Client: Which surface of the bacterial nucleoid-associated protein DSM19430T_32540 does this antibody Fv cover?

The target is: MRGMNDMLRQAQQMQRKMTELQDQLGTRTVEATSGGGMVAVVCNGKQDILSIKIDPAAVDPSDVDMLQDLVLTAINEAIRQSKAMVEKEMGAITGGMKIPGLF

The starting design is: VH: QVQLVQSGAEVKKPGASVKVSCKGSGYTFEDHFLHWVRQAPGQRLEWIGEIVPGVRKTYYNQKFKGRVTLTVDISASTAYMELSSLRSEDTAVYYCARQGMSESGDLFFDVWGQGTLVTVSS VL: DVVMTQSPLSLPVTPGEPASISCRSSQSLVNIQGLSRLNWYLQKPGQSPQLLIYGASNRFSGVPDRFSGSGSGTDFTLKISRVEAEDVGVYYCMQMRQLPLTFGQGTKVEIK

Predicted starting complex, target first:
């Protein structure tokens, strides 16, 4: 009986922490770069792209493909880091337990 | 402890290729960009290229155009640099280096491999 | 390409004395975020390079406070307030503002 009550209390604590994290995902951010820092992208925990900053050194009108590639790389890396951050934070709350559909 | 450990020295003939490995440990491999830098005897450090492991994107110094290929095996936490059509002037120590970032967004190479001597001679 | 020029290229010093190394870039290293994309590395004899200073003036973790960096734009300086025997080696500045990343020629610091 006591082990059941402890398990229920821990589950309730985990649910409260996960709800708090989900409420805060929009305010947690990551920054990713490409081309040695020539493009920088900030993304939040909901995978919204909040800013793209392009150094003029990355802009060559005769090579738009390179600029597009640099931007795409930084965006994709920012999204990857956002997913990893959320997965790590959720894993810390669950004690490493996988919950289907949540991750 | 974060480490980068490179493969051993190589002796090659002109026209051959070399593939140098760089194994990372003590950190999440795909979370950091890797760079390759070489140093010929008595010369300055020279940047070869970078690889973004998380999205498998590469950028090369145009000096090595068509001769260098950077790859990664994330499951093995290992990066590779292959340099083809070797010449005597490619004799150098080749380094891998990890890109770090400060909280304010400064960029730097915070961890370097021990270096791999590649000798190209006939 | 951004050209990095160091001065002097050879710097014999007496232990306990100060040392100063200049690095100039062919264009400004201040990026769009206002950060100086200039780093300093030390390569001790027989070793790989190690980071000393990032962002022109910030000491990397574990670097003694006798090392300091200053400068902005195109002109940068690394200072060692009192040179010790362990400080011998080749010092490189490196820019990370744009590709290709480029290094200075190196400054060899040695005990005379």
């Amino acid at each position: 009986m006591r082990g059941m009550n402890d398990m229920l209390r821990q589950a309730q604590q985990m649910q409260r922490k996960m709800t708090e994290l989900q409420d805060q995902l929009g305010t947690r951010t990551v920054e990713a770069t490409s081309g040695g820092g020539m493009v920088a992208v900030v993304c939040n925990g909901k995978q919204d792209i909040l800013s793209i900053k392009i150094d003029p050194a990355a802009v060559d009108p005769s090579d738009v493909d390179m600029l597009q590639d640099l931007v795409l790389t930084a965006i994709n890396e920012a999204i990857r880091q956002s997913k990893a951050m959320v997965e790590k934070e959720m894993g810390a709350i669950t004690g490493g337990m996988k919950i289907p559909g949540l991750f | 402890q974060v480490q980068l450990v490179q493969s051993g020295a190589e002796v090659k003939k002109p026209g051959a290729s070399v593939k140098v490995s760089c194994k990372g440990s003590g950190y999440t491999f795909e979370d950091h960009f890797l760079h390759w830098v070489r140093q010929a005897p008595g010369q300055r450090l020279e940047w070869i290229g970078e690889i973004v492991p998380g999205v498998r994107k590469t950028y090369y110094n145009q000096k090595f155009k068509g001769r260098v290929t950077l790859t990664v095996d994330i499951s093995a936490s290992t990066a590779y640099m292959e340099l083809s059509s070797l010449r005597s002037e490619d004799t150098a120590v080749y380094y891998c280096a990890r890109q770090g970032m400060s909280e304010s967004g400064d960029l730097f190479f915070d961890v370097w491999g021990q270096g791999t001597l590649v000798t190209v001679s006939s | 390409d951004v050209v990095m020029t160091q001065s002097p290229l050879s710097l014999p010093v007496t232990p306990g004395e100060p040392a100063s190394i200049s690095c100039r870039s062919s264009q400004s290293l201040v990026n769009i975020q206002g950060l100086s994309r200039l780093n300093w590395y030390l390569q001790k004899p027989g070793q790989s390079p190690q980071l000393l200073i990032y962002g022109a003036s910030n000491r990397f973790s574990g670097v003694p406070d006798r090392f300091s960096g200053s400068g902005s734009g195109t002109d940068f300086t690394l200072k060692i307030s009192r040179v010790e025997a362990e400080d011998v080696g080749v010092y490189y500045c490196m820019q990370m503002r744009q590709l290709p990343l480029t290094f200075g020629q190196g400054t060899k610091v040695e005990i005379k």

Consultant: It covers a helix face from M66 to R80, a strand and glycine-rich loop from E31 to M38, and a neighbouring patch around D55. The heavy chain meets the helix, the light chain meets the D55 patch, and both reach the loop. Numbering is sequential along each chain, and binder residues are always marked heavy or light. Every structure and effect here is computed, with no binding measurement behind it.

Client: What does heavy Y59M with light N31Y do?

Consultant: Predicted affinity falls sharply, so the start remains the running best. Heavy Y59 lies against target M66 and L70 and hydrogen-bonds to D69 and T73, while light N31 only grazes D55. Methionine lacks the ring and hydroxyl, which may be why this candidate has no reliable placement, though either change could be responsible.

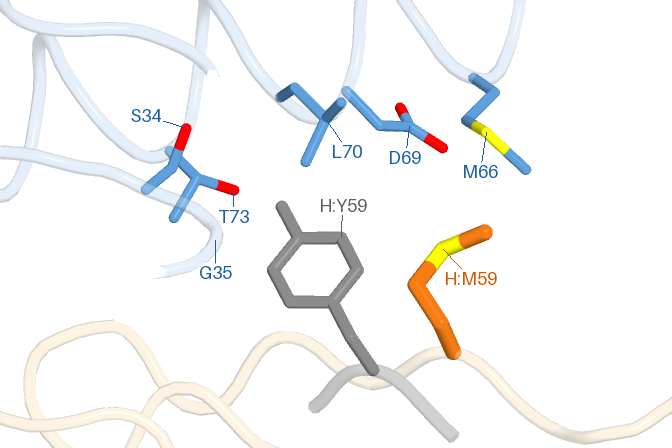
Heavy Y59M, with the old side chain gray, the new one orange, and target residues including M66, D69, L70 and T73 blue. The close-ups each come from a single predicted structure, whose polar contacts are dashed; the discussion ignores those that don't recur across predictions.

Client: And heavy P53V?

Consultant: It outperforms the start in silico and becomes the running best. Neither proline nor valine touches the target consistently, so contacts don't explain the gain. Removing proline's backbone restraint may let CDR-H2 settle more comfortably.

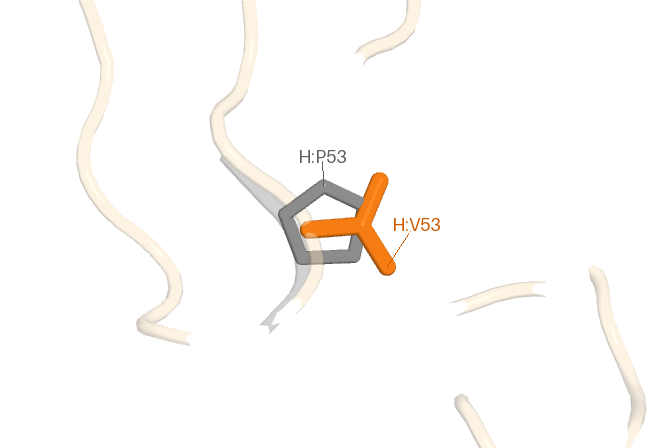
Heavy P53V, with no target residue near enough to draw.

Client: How does light R97Y fare?

Consultant: It scores below the running best and is dropped. The arginine rests on target D55 and forms a salt bridge with it, whereas tyrosine lies against A57. Light I32 gains packing and a backbone hydrogen bond with D55, and heavy E50 loses its packing on G35. The new contacts apparently don't make up for the lost charge pair.

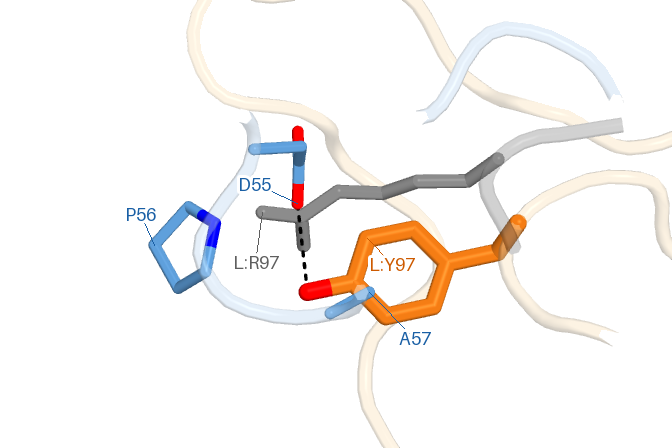
Light R97Y beside target D55, P56 and A57.

Client: What about heavy D31S with light L99Y?

Consultant: That pair is expected to hurt badly. Serine cannot keep heavy D31's salt bridge to target R80, and tyrosine may be too bulky where light L99 fits against G35 and M38. The modelled complex becomes uncertain, so both explanations are inferences.

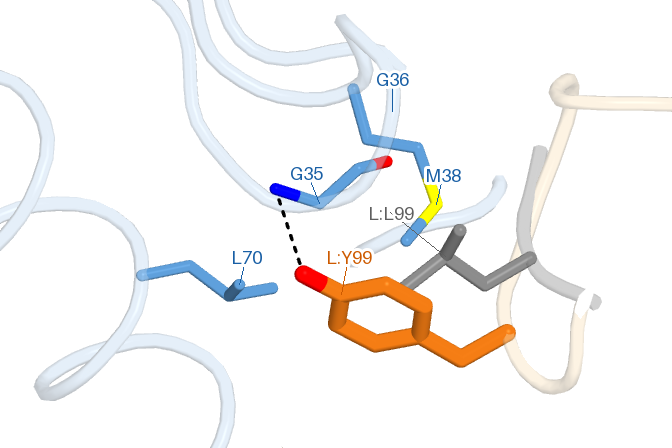
Light L99Y with target G35, G36, M38 and L70.

Client: Suppose we combine heavy M101Y and light R37Y?

Consultant: Predicted affinity decreases greatly. In the running best, heavy M101 in CDR-H3 leans on target E31, and light R37 brushes G37. Rigid rings might fit less easily than these flexible side chains, but there is no dependable structure to show it.

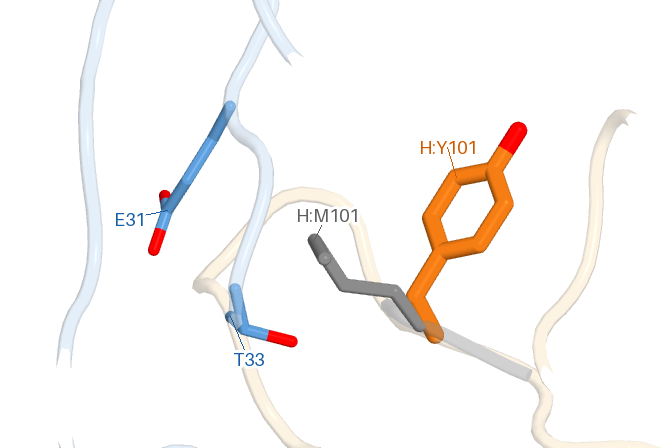
Heavy M101Y laid onto the earlier design's pose, near target E31 and T33.

Client: What happens with heavy G54L and light L99V?

Consultant: This candidate scores far below the running best, and its position on the target is unresolved. Heavy G54 sits at the edge of target E77 and R80, where leucine may lack room. Valine shortens light L99 and could lose its reach to G35 and M38. The effects can't be separated.

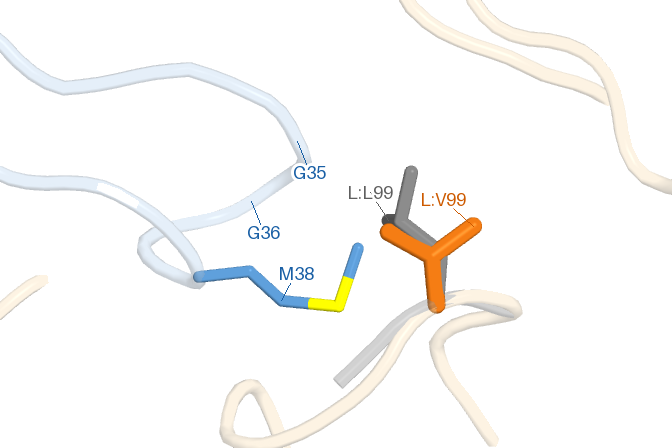
Light L99V overlaid on the earlier pose, with target G35, G36 and M38.

Client: And heavy Y59A with light I32P?

Consultant: It underperforms heavily in silico. Alanine removes the ring and hydroxyl that heavy Y59 presents to the target helix. Light I32 rests against target K53 in the running best, and proline could both lose that contact and bend CDR-L1. No trustworthy arrangement emerges to distinguish these possibilities.

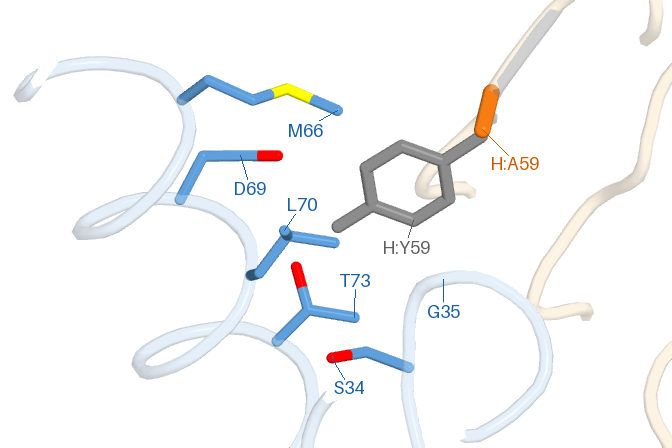
Heavy Y59A placed on the earlier pose, facing target M66, D69, L70 and T73.

Client: How about heavy D31W/Y59T?

Consultant: Predicted affinity falls steeply, with no clear docking position. Tryptophan puts a large neutral ring where heavy D31 pairs with target R80. Threonine keeps a hydroxyl at heavy 59, but is probably too short to span M66, L70, D69 and T73 as tyrosine does.

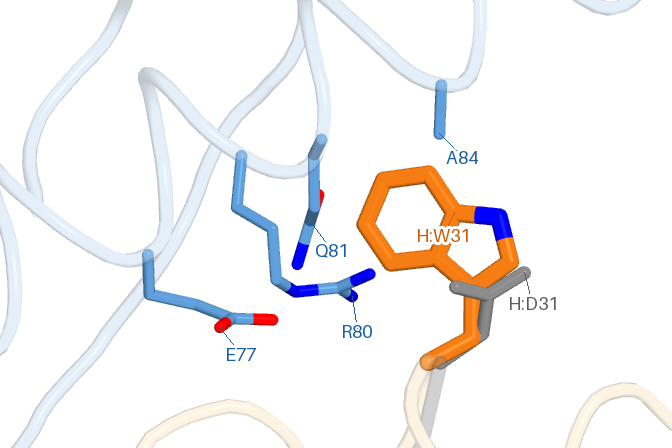
Heavy D31W set on the earlier pose, among target E77, R80, Q81 and A84.

Client: What comes of heavy V55A with light L99N?

Consultant: Together they are expected to hurt a great deal. Heavy V55 packs against target N76, and alanine offers less surface. Asparagine is near leucine in size but polar, probably a poor match for G35 and the greasy M38. The candidate's own contacts are too uncertain to read.

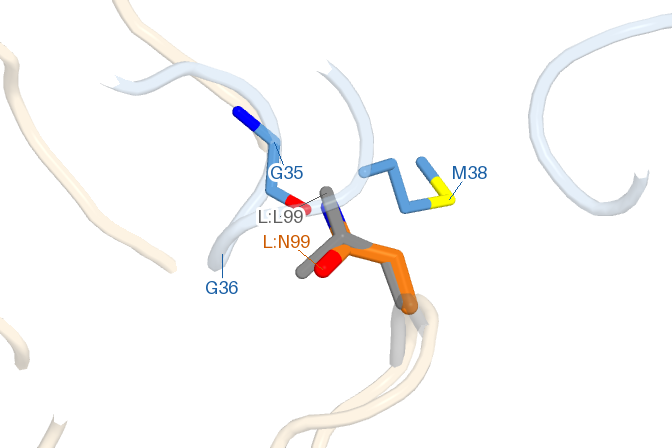
Light L99N superimposed on the earlier pose, beside target G35, G36 and M38.

Client: What does heavy V52I do alone?

Consultant: Predicted affinity decreases sharply. Heavy V52 nestles against target T73 and E77, and with just one extra carbon the Fv no longer has a convincing placement. That suggests a tight space against the helix, where size matters even between chemically similar residues.

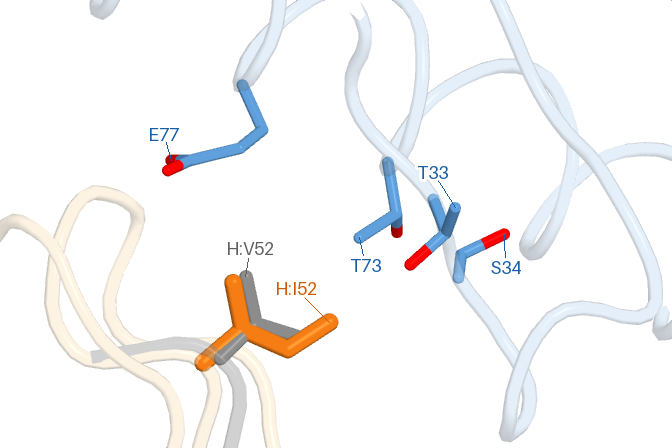
Heavy V52I with target T33, S34, T73 and E77.

Client: And heavy D31E with light R97F?

Consultant: The pair scores far below the running best and gives no settled complex. Glutamate keeps the charge that heavy D31 offers target R80, though its extra length may disturb the geometry. Phenylalanine cannot form light R97's salt bridge to D55. That echoes light R97Y, but the heavy change may contribute too.

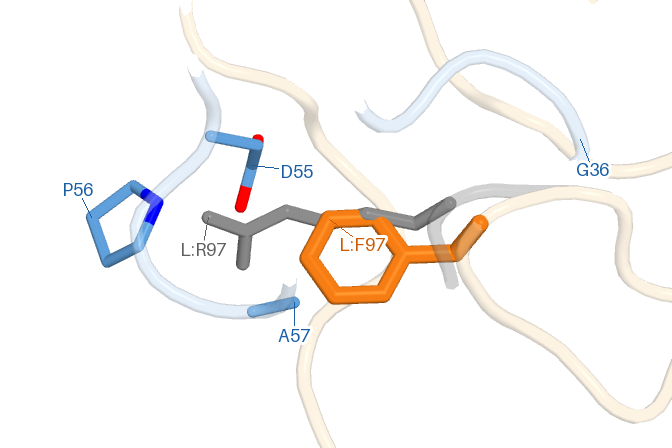
Light R97F near target G36, D55, P56 and A57.

Client: How does heavy Y59L with light R37W compare?

Consultant: It underperforms by a wide margin in silico. Leucine could still suit target M66 and L70, but cannot supply heavy Y59's hydrogen bonds to D69 and T73. Tryptophan adds bulk where light R37 just reaches G37. With the binding mode undefined, neither takes the blame alone.

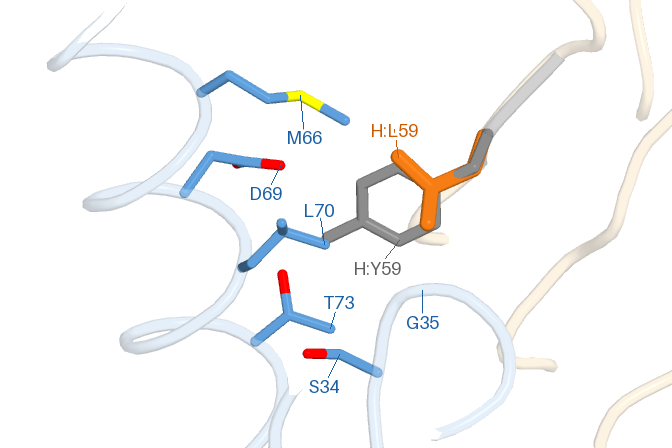
Heavy Y59L laid over the earlier pose, with target M66, D69, L70 and T73.

Client: What about heavy L107T with light Q33D?

Consultant: There is a large fall in predicted affinity. Heavy L107 covers target T33, and light Q33 hydrogen-bonds to E31. Threonine offers less nonpolar surface, and aspartate would put a negative charge beside that glutamate. Both are plausible costs, although the new structure is too doubtful to confirm them.

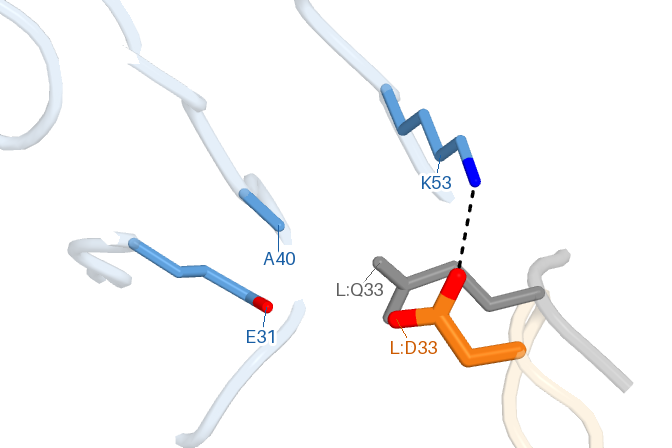
Light Q33D beside target E31, A40 and K53.

Client: And heavy G54E?

Consultant: It is expected to hurt severely, leaving no credible fit. The glycine only skims target E77 and R80. Glutamate might be repelled by E77, but since the candidate with leucine here also fares poorly, limited room or a need for glycine's backbone freedom is the broader explanation.

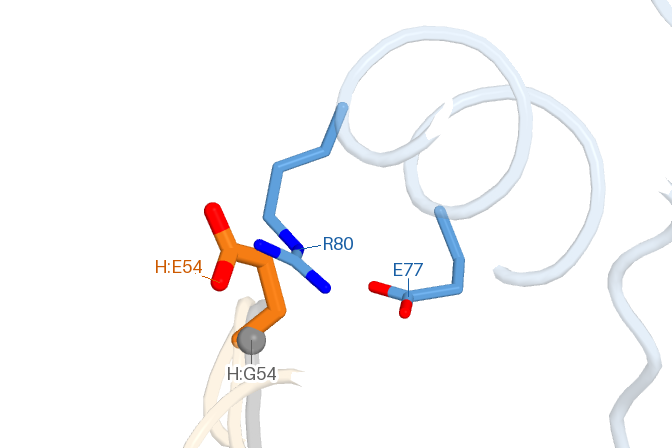
Heavy G54E overlaid on the earlier pose, next to target E77 and R80.

Client: What is the effect of light Q33Y?

Consultant: Predicted affinity falls a long way, and the docking becomes ambiguous. Glutamine's amide hydrogen-bonds to target E31. Tyrosine can donate a hydrogen bond too, but from a longer, stiffer side chain. Alongside the aspartate candidate, this suggests that both chemistry and reach matter here.

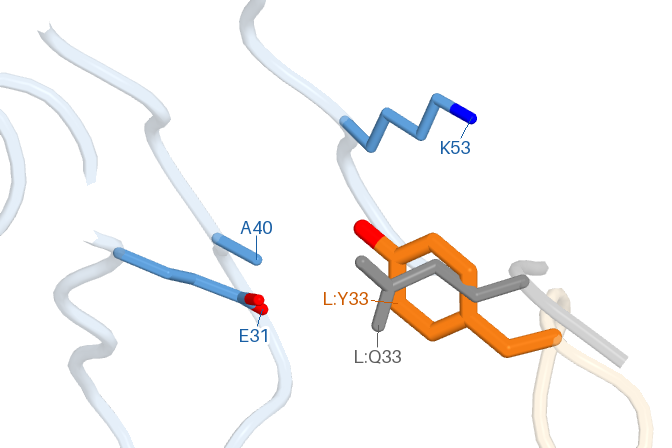
Light Q33Y with target E31, A40 and K53.

Client: How does heavy K57E/Y59W turn out?

Consultant: It scores far below the running best, which still carries only heavy P53V. Heavy K57 forms a salt bridge with target D69 and lies along T73, so glutamate would likely turn attraction into repulsion. Tryptophan keeps heavy 59 aromatic, but is larger and lacks the hydroxyl. Neither new side chain can be located reliably.

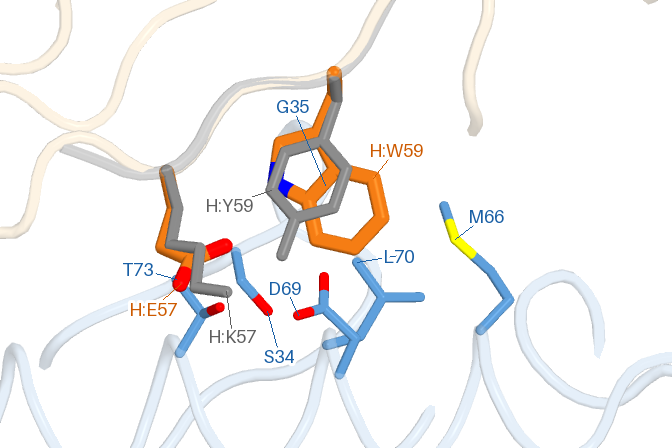
Heavy K57E/Y59W placed on the earlier pose, facing target M66, D69, L70 and T73.

Client: And heavy F33N/K57R?

Consultant: Predicted affinity rises greatly, and both changes join the running best. Heavy F33 packs against target T33 and E77, whereas asparagine hydrogen-bonds to both the backbone and side chain of T33. Arginine at heavy 57 retains the D69 salt bridge and T73 packing.

Nearby, heavy V52 gains contact with S34 and heavy V55 with E77, although heavy D31 now sits close to the like-charged E77. A small amide may suit this polar strand better than a ring and let the heavy chain settle closer, but the credit belongs to the pair.

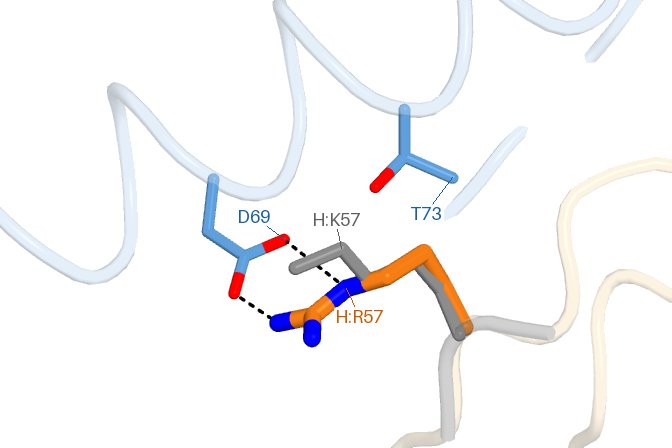
Heavy K57R beside target D69 and T73.

Client: What about heavy Y59V/Q99Y?

Consultant: It underperforms the new running best in silico and is not kept. Valine retains packing on target L70, but loses tyrosine's contacts with S34, M66, D69 and T73. Heavy Y99 hydrogen-bonds to T33, as the glutamine does, and adds packing on G36. Heavy R57 gains a hydrogen bond to T73.

However, heavy N33 loses its bond to the T33 side chain, heavy L107 leaves T33, and light Q33 leaves K53. The cost could come from the helix, the strand or both.

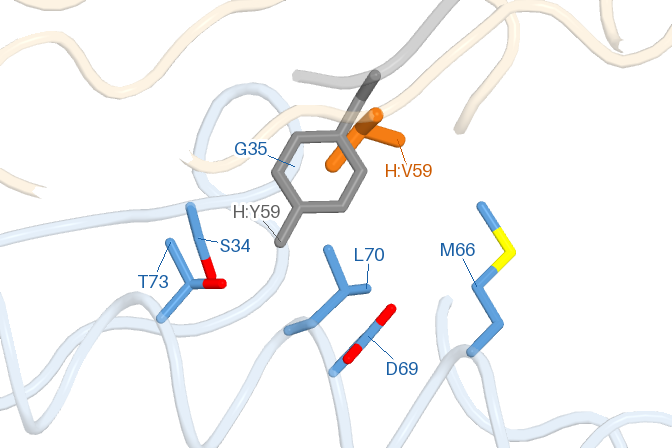
Heavy Y59V with target S34, M66, D69, L70 and T73.

Client: Which design is best overall?

Consultant: Heavy F33N/P53V/K57R with the original light chain. It scores far above the start and has a confidently predicted interface.

Its sequence is: VH: QVQLVQSGAEVKKPGASVKVSCKGSGYTFEDHNLHWVRQAPGQRLEWIGEIVVGVRRTYYNQKFKGRVTLTVDISASTAYMELSSLRSEDTAVYYCARQGMSESGDLFFDVWGQGTLVTVSS VL: DVVMTQSPLSLPVTPGEPASISCRSSQSLVNIQGLSRLNWYLQKPGQSPQLLIYGASNRFSGVPDRFSGSGSGTDFTLKISRVEAEDVGVYYCMQMRQLPLTFGQGTKVEIK

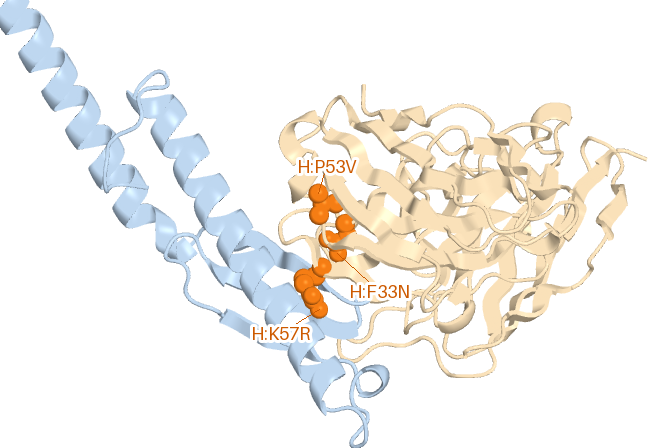
The final complex, with the target pale blue, the binder pale orange and the heavy F33N/P53V/K57R side chains as orange spheres.

Client: So what does this target want from a binder?

Consultant: Along the helix, the predictions favor tyrosine at heavy 59, combining packing on M66 and L70 with hydrogen bonds to D69 and T73, though every replacement here comes with a second change. They also favor complementary charges: arginine at heavy 57 for D69, aspartate at heavy 31 for R80, and arginine at light 97 for D55. CDR-H2 does best with valines at heavy 52, 53 and 55 and glycine at heavy 54.

On the strand and loop, the favored design offers amides at heavy 33 and 99 to T33, heavy E50 to the backbone of G35 and G36, and leucine at light 99 to G35 and M38. Glutamine stays at light 33, near E31 and K53.

The clearest things to avoid, judging from single changes, are extra bulk at heavy 52, glutamate at heavy 54, and tyrosine at light 33 or 97. Paired changes also argue, less directly, against breaking the salt bridges or replacing heavy Y59 or light L99.